User: What surface does this nanobody cover on its target, a DnaD domain protein from Planococcaceae?

Target: MTDKEIMEYLSSFTPETLLIEKNKGFAIRDIDFELIEELREKKLTDEIIKIILYYVLQRACGLRFDAIRDMAEKCVQRKISTRQEAFYLTVEEDFRWRSKREKVNACRCY

Starting nanobody: QVQLVESGGGLVQAGGSLRLSCAASGSISSIYAMGWYRQAPGKQRELVAAIYPSGNINYADSVKGRFTLSRDNAKNTVYLQMNSLKPEDTAVYYCNVVTRRQYWGQGTQVTVSS

In silico complex, binder last:
């Protein structure tokens, strides 16, 4: 999907309903809701939060809180305020991960 | 805070019907989804049916064609009509309301005897 197609897809969700949709018919946990509130407390918008969640879910096996928090911290440090800026960060992170990942377990990318 | 009042449930013969209802009340500013999950012994709580603000409804494959979810928006109430019940539908059914948090009903036992 293109960046434009991803942004349009994400526009139909809140961060919460995105996680529910991606959980394939199983209930999500209260701690997943608490994580989203933690990100809101960092002053990240729901649009940026959805991009962080989408990136991590596409790349990791499951919802990895450490990866989400790392991305959120980078967004705060760089004062990222738009969806486009958040997407650019995900592209940067993907390049850095790919260049380091020749020996990483196949679970995540495959 | 959101309060959920569930009703319905019980013991029914295979092939029978039950209707569950769940009314949400309290400080409800935005509802992102309403519906029902179920949990059988030793299993994870799984989606049965959920309705979104758009009116779109998502059903579990195992219940499609047999269960019907409906909503009365004026009352913030959802109804689950369960027809052609099977023993494998035996579970505790939980009303679920999603806002920026999630809320669960107390659970209602549905038992389908063969």
């Amino acid at each position: 999907m293109t960046d434009k197609e991803i942004m349009e897809y994400l526009s139909s969700f809140t961060p919460e309903t995105l996680l529910i949709e991606k959980n394939k018919g199983f209930a999500i946990r209260d701690i997943d809701f608490e994580l989203i509130e933690e990100l809101r407390e960092k002053k990240l918008t729901d649009e940026i939060i959805k991009i962080i969640l989408y990136y991590v879910l596409q790349r990791a096996c499951g919802l990895r809180f450490d990866a989400i928090r790392d991305m959120a911290e980078k967004c705060v440090q760089r004062k990222i305020s738009t969806r486009q800026e958040a997407f650019y960060l995900t592209v940067e992170e993907d390049f850095r991960w790919r260049s380091k990942r020749e020996k990483v377990n196949a679970c995540r990318c495959y | 805070q959101v309060q959920l009042v569930e009703s319905g449930g019980g013991l029914v013969q295979a092939g029978g019907s039950l209707r569950l209802s769940c009314a949400a009340s309290g400080s409800i500013s935005s509802i992102y989804a309403m519906g029902w999950y179920r949990q059988a012994p030793g299993k994870q709580r799984e989606l049965v049916a959920a309705i979104y603000p758009s009116g779109n409804i998502n059903y579990a494959d195992s219940v499609k064609g047999r269960f019907t979810l409906s909503r009365d928006n004026a009352k913030n109430t959802v109804y689950l009509q369960m027809n052609s019940l099977k023993p494998e539908d035996t579970a505790v059914y939980y009303c679920n309301v999603v806002t920026r948090r999630q809320y669960w009903g107390q659970g209602t036992q549905v038992t389908v005897s063969s």

Advisor: It covers helical surface and adjoining loops, where hydrophobic I20 and F33 lie among acidic E16, D30 and E37. The binder's CDR3 lies against the helices, while its framework meets the target loop at G25, F26 and A27. Numbering is sequential along each chain, not an antibody scheme. All structures and binding effects here are computed, with no experimental measurement behind them.

User: What do Y32S in the binder's CDR1 and R100K in CDR3 do together?

Advisor: Predicted affinity is about the same, so the start remains the working design. Y32 rests against target T14 and E16, whereas serine only grazes T14 and T17. R100 forms a salt bridge with target E37, close to the like charge of target R40. Lysine stays beside R40 but loses the bridge, suggesting that this pairing is dispensable here.

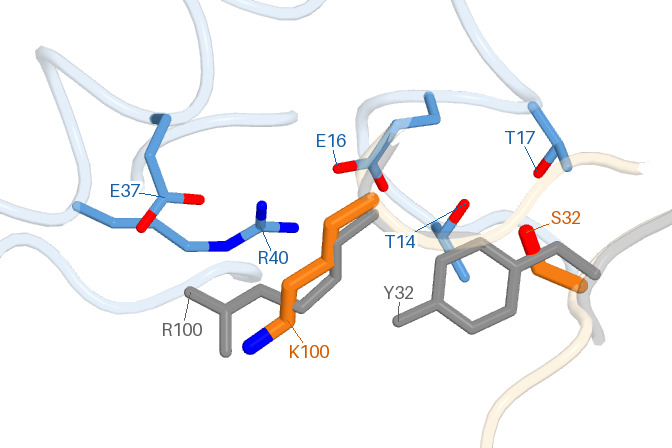
Y32S and R100K, with old side chains gray, new ones orange, and target T14, E16, T17, E37 and R40 blue. Throughout, dashed lines are the polar contacts of just the one model drawn; the text follows the consensus of the predictions, so the two can differ.

User: And Q102Y, in CDR3?

Advisor: The calculation strongly disfavors it. Glutamine hydrogen-bonds to target D30 and the backbone of I28 while lying against F33. With tyrosine, the binder cannot be placed reliably. A rigid ring probably cannot reproduce the amide's bonding geometry.

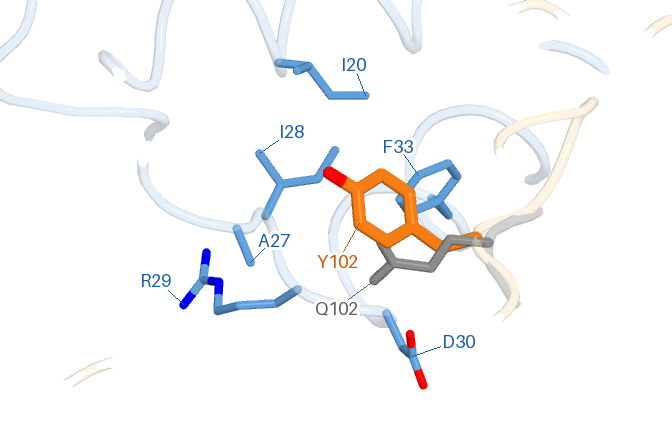
Q102Y laid onto the earlier pose, near target I28, D30 and F33.

User: What about R100E?

Advisor: Predicted affinity decreases sharply, and no dependable binding mode emerges. An acid replaces the partner of target E37, so repulsion plausibly outweighs any attraction to nearby R40.

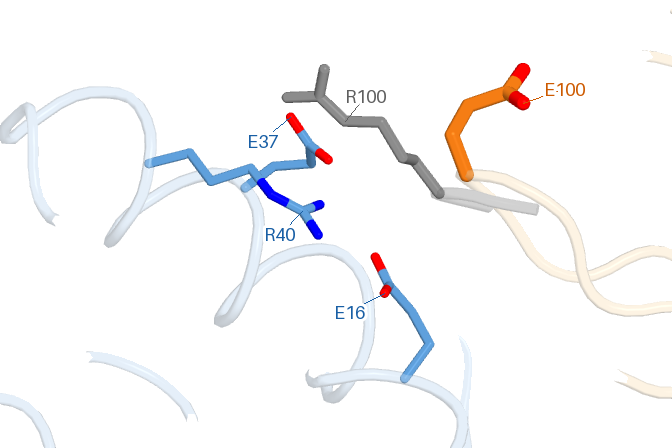
R100E with target E16, E37 and R40.

User: How does R100D fare with Y52P in CDR2?

Advisor: The pair is expected to hurt badly, leaving the complex uncertain. Aspartate again puts negative charge near target E37. Proline removes a ring that brushes target I20 and also constrains the backbone, so either substitution could contribute.

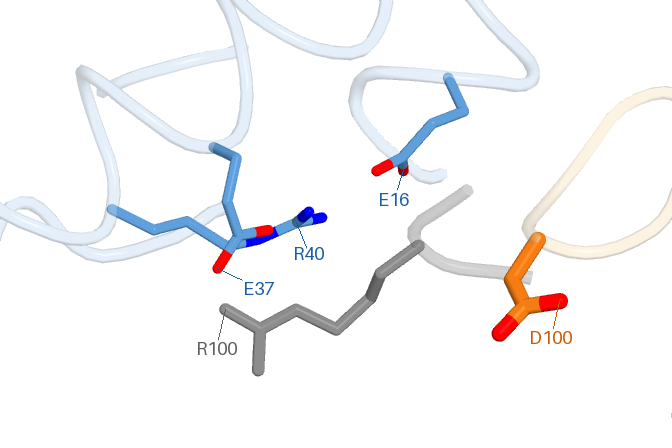
R100D with target E16, E37 and R40.

User: What happens with R101G in CDR3?

Advisor: It is heavily disfavored. R101 only skims target F33, so its contacts don't explain why the binder's placement becomes unreliable. Glycine may make the loop too flexible.

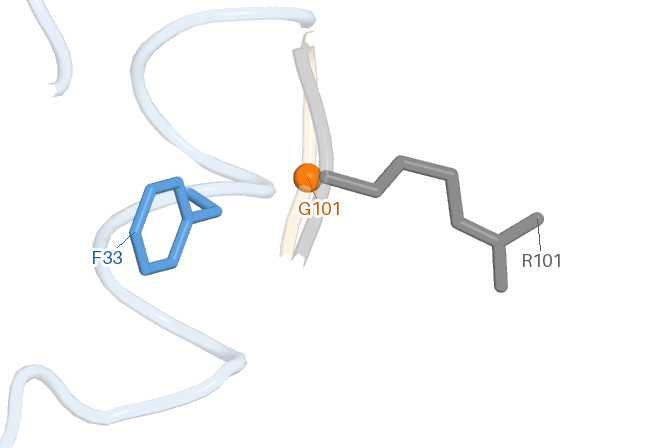
R101G beside target F33.

User: And Y32L with Q102L?

Advisor: Predicted affinity decreases greatly, with no trustworthy pose. Leucine cannot make the side-chain hydrogen bonds that Q102 offers target I28 and D30. That is a likely cause, although replacing the ring against target T14 and E16 may also matter.

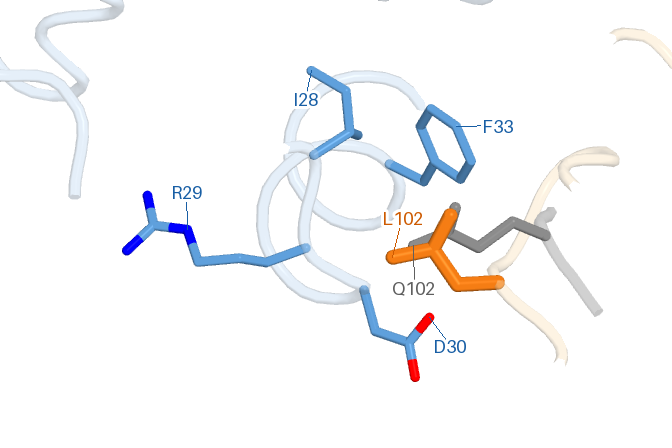
Q102L with target I28, R29, D30 and F33.

User: What does V98W do in CDR3?

Advisor: It is expected to hurt severely. Valine fits against target I20 and F33, whereas the tryptophan design has no convincing placement. The hydrophobic patch probably lacks room for so large a ring.

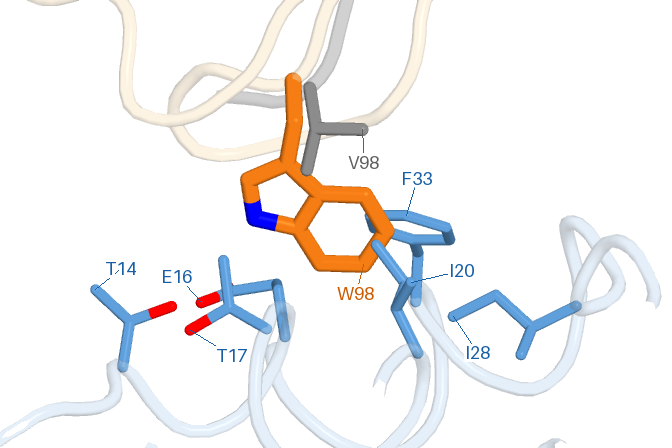
V98W laid onto the earlier pose, near target E16, I20 and F33.

User: How about R100Y?

Advisor: This is strongly disfavored, and the binding geometry becomes unclear. Tyrosine gives up the positive charge facing target E37 and replaces a flexible chain with a ring. Either change could be responsible.

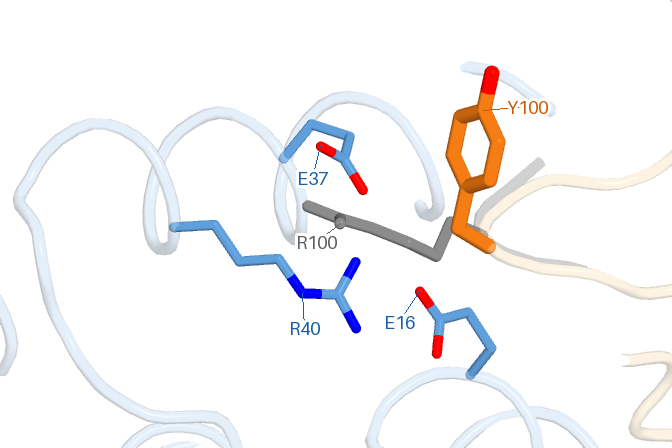
R100Y laid onto the earlier pose, with target E16, E37 and R40.

User: And T99N, also in CDR3?

Advisor: Predicted affinity is essentially unchanged, and the working design is still the start. Both threonine and asparagine make only glancing contact with target E16 and F33, consistent with a peripheral position that accepts another neutral polar residue.

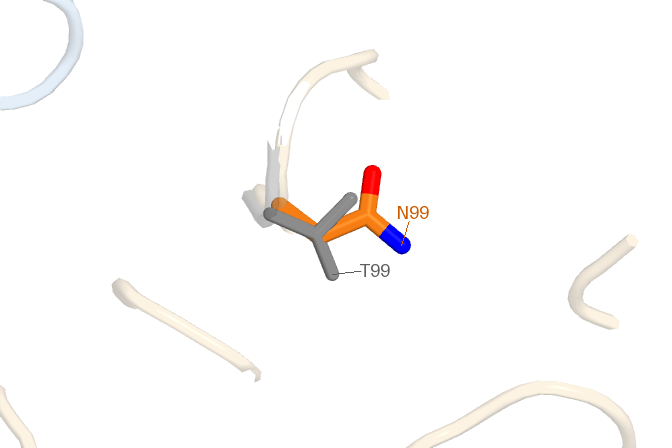
T99N, with no target residue close enough to draw.

User: What about Y32N with N56R in CDR2?

Advisor: Predicted affinity increases, and this becomes the working design. N56 has no persistent target contact, but the longer, positive arginine reaches target E21 and forms a salt bridge. N32 keeps the contact with target T14 and loses that with E16. The bridge is a plausible source of the gain, though the substitutions are not separated.

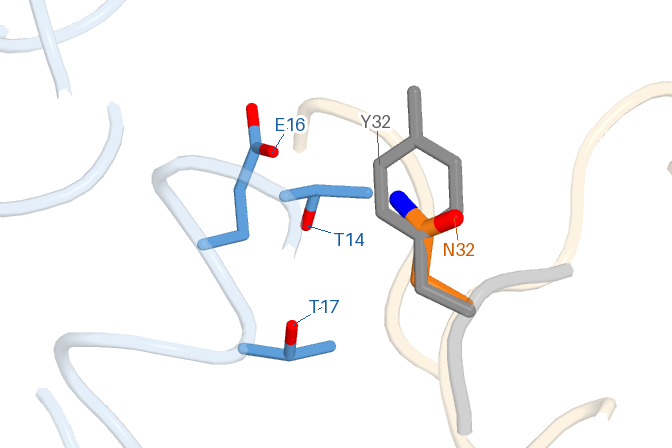
Y32N with target T14, E16 and T17.

User: From there, what do R56N and T99S do?

Advisor: They are expected to hurt, so neither is kept. Restoring asparagine removes the bridge to target E21, while serine retains a faint contact with E16 and adds one with F33. This supports a role for R56, without excluding a cost from serine.

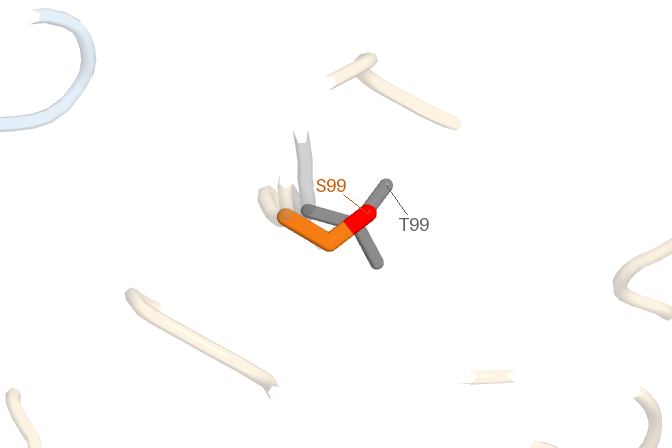
T99S, with no target residue near enough to show.

User: And T99D?

Advisor: Predicted affinity decreases steeply, and the binder has no reliable orientation. T99 lies at the edge of target E16. Since similarly sized asparagine is tolerated in the starting design, charge repulsion is a reasonable explanation.

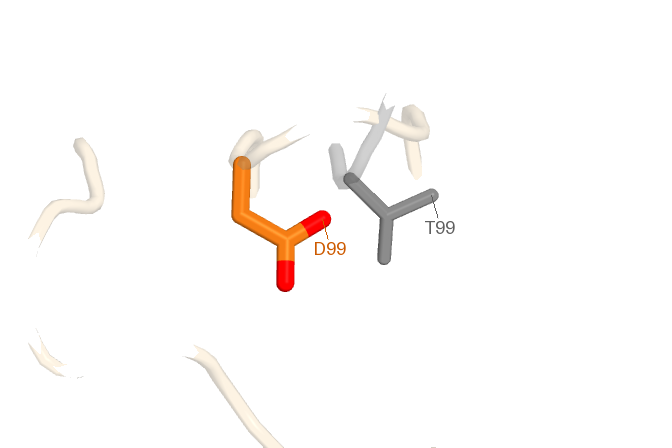
T99D, with no target residue within drawing range.

User: What of T99K with R100W?

Advisor: The calculation strongly disfavors the pair and yields no credible complex. Lysine might complement target E16, but tryptophan removes the bridge to E37. The R100Y result points toward tryptophan as the problem, while lysine's own effect is unknown.

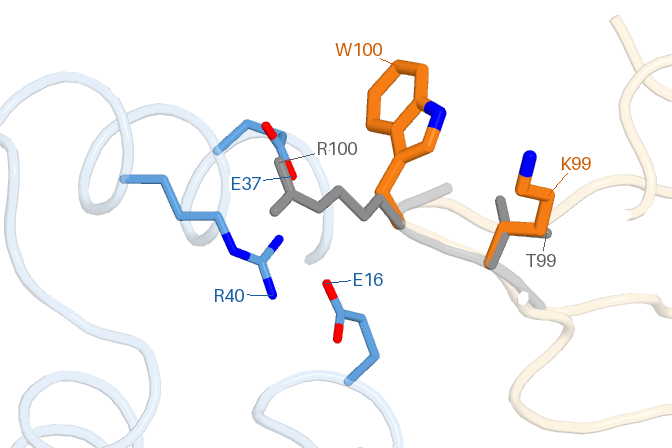
T99K and R100W laid onto the earlier pose, with target E16, E37 and R40.

User: How do Y52A and V98T fare?

Advisor: Predicted affinity decreases, so the working design stands. Y52 rests on target T17, whereas alanine only brushes E21, K24 and G25. T98 still meets target I20 and F33, but brings a hydroxyl to a hydrophobic patch.

The pose also shifts. Binder Q44 leaves target F26, and binder L47 trades its backbone hydrogen bond and contact with G25 for contact with F26. Binder Y37 gains a hydrogen bond to the target's A27 backbone, and binder P53 meets F13. These gains apparently don't compensate, and neither substitution can be blamed alone.

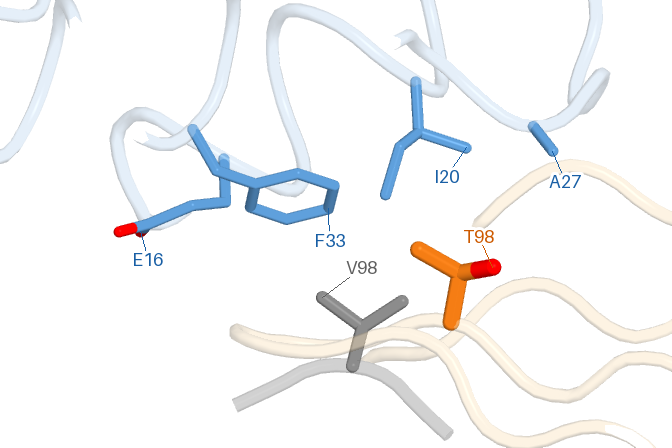
V98T with target E16, I20, A27 and F33.

User: What does R101I do?

Advisor: It is favored by the calculation and joins the working design. Isoleucine skims target F33 just as arginine does, so local contacts don't explain the gain. Elsewhere, binder Y52 now settles against target F13 and I20. A branched side chain may restrain CDR3 where glycine would loosen it.

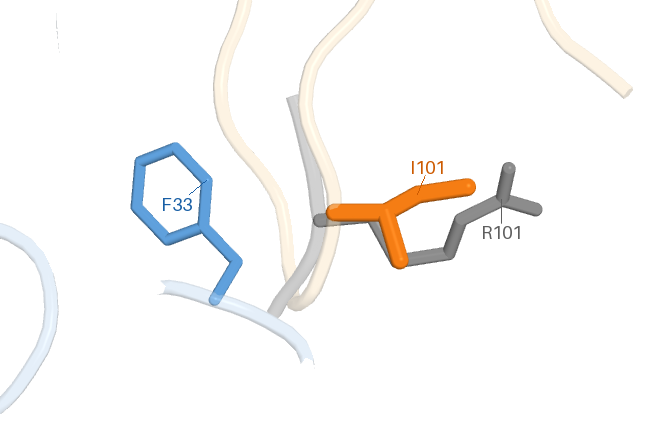
R101I beside target F33.

User: And P53S, in CDR2?

Advisor: It is expected to help and is carried forward. Proline has no lasting target contact, and serine only just reaches target T14. That seems too little to explain the gain; removing proline's constraint may let neighboring residues fit better.

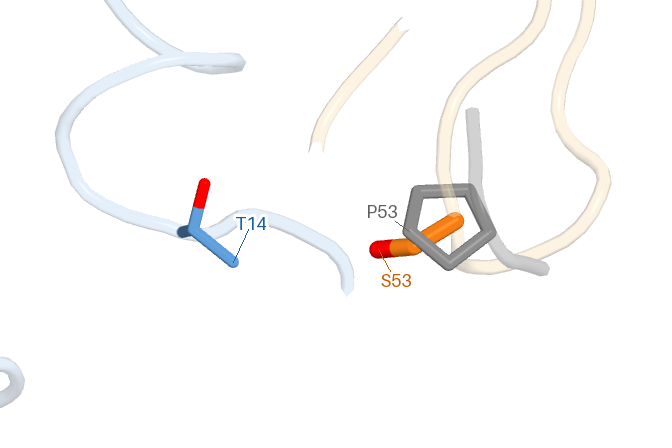
P53S beside target T14.

User: Which design is best overall?

Advisor: The one carrying Y32N, P53S, N56R and R101I, with far higher predicted affinity than the start and a confidently modelled interface.

Its sequence: QVQLVESGGGLVQAGGSLRLSCAASGSISSINAMGWYRQAPGKQRELVAAIYSSGRINYADSVKGRFTLSRDNAKNTVYLQMNSLKPEDTAVYYCNVVTRIQYWGQGTQVTVSS

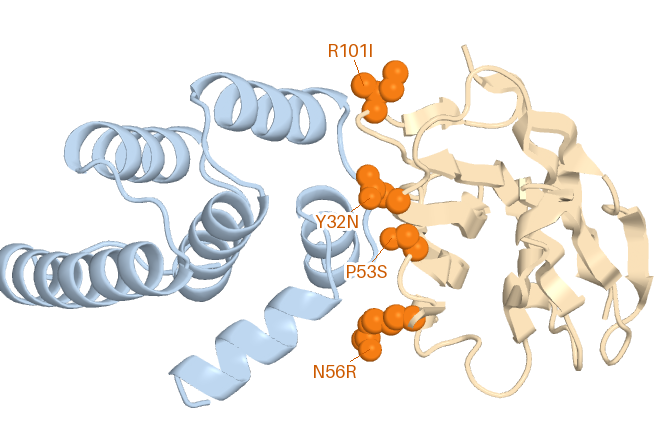
The whole final complex, with the target pale blue, the binder pale orange and the substituted side chains as orange spheres.

User: What does this target want from a binder?

Advisor: The predictions favor a CDR2 gathered around target E21. Binder R56 forms a salt bridge to it, N58 and Y52 hydrogen-bond to it, and the Y52 ring covers target F13, T17 and I20. Serine is preferred to proline at binder position 53. In CDR1, the small polar N32 hydrogen-bonds to target T14 and E16. Framework Y37, Q44, R45, L47 and W104 hold the target loop from G25 to A27, though none is varied.

In CDR3, they favor compact, hydrophobic V98 against target I20 and F33, a flexible positive residue at 100 near target E37, isoleucine at 101, and the Q102 amide bonding to target I28 and D30. They argue against great bulk at 98, acids at 99 or 100, aromatic rings at 100 or 102, and glycine at 101.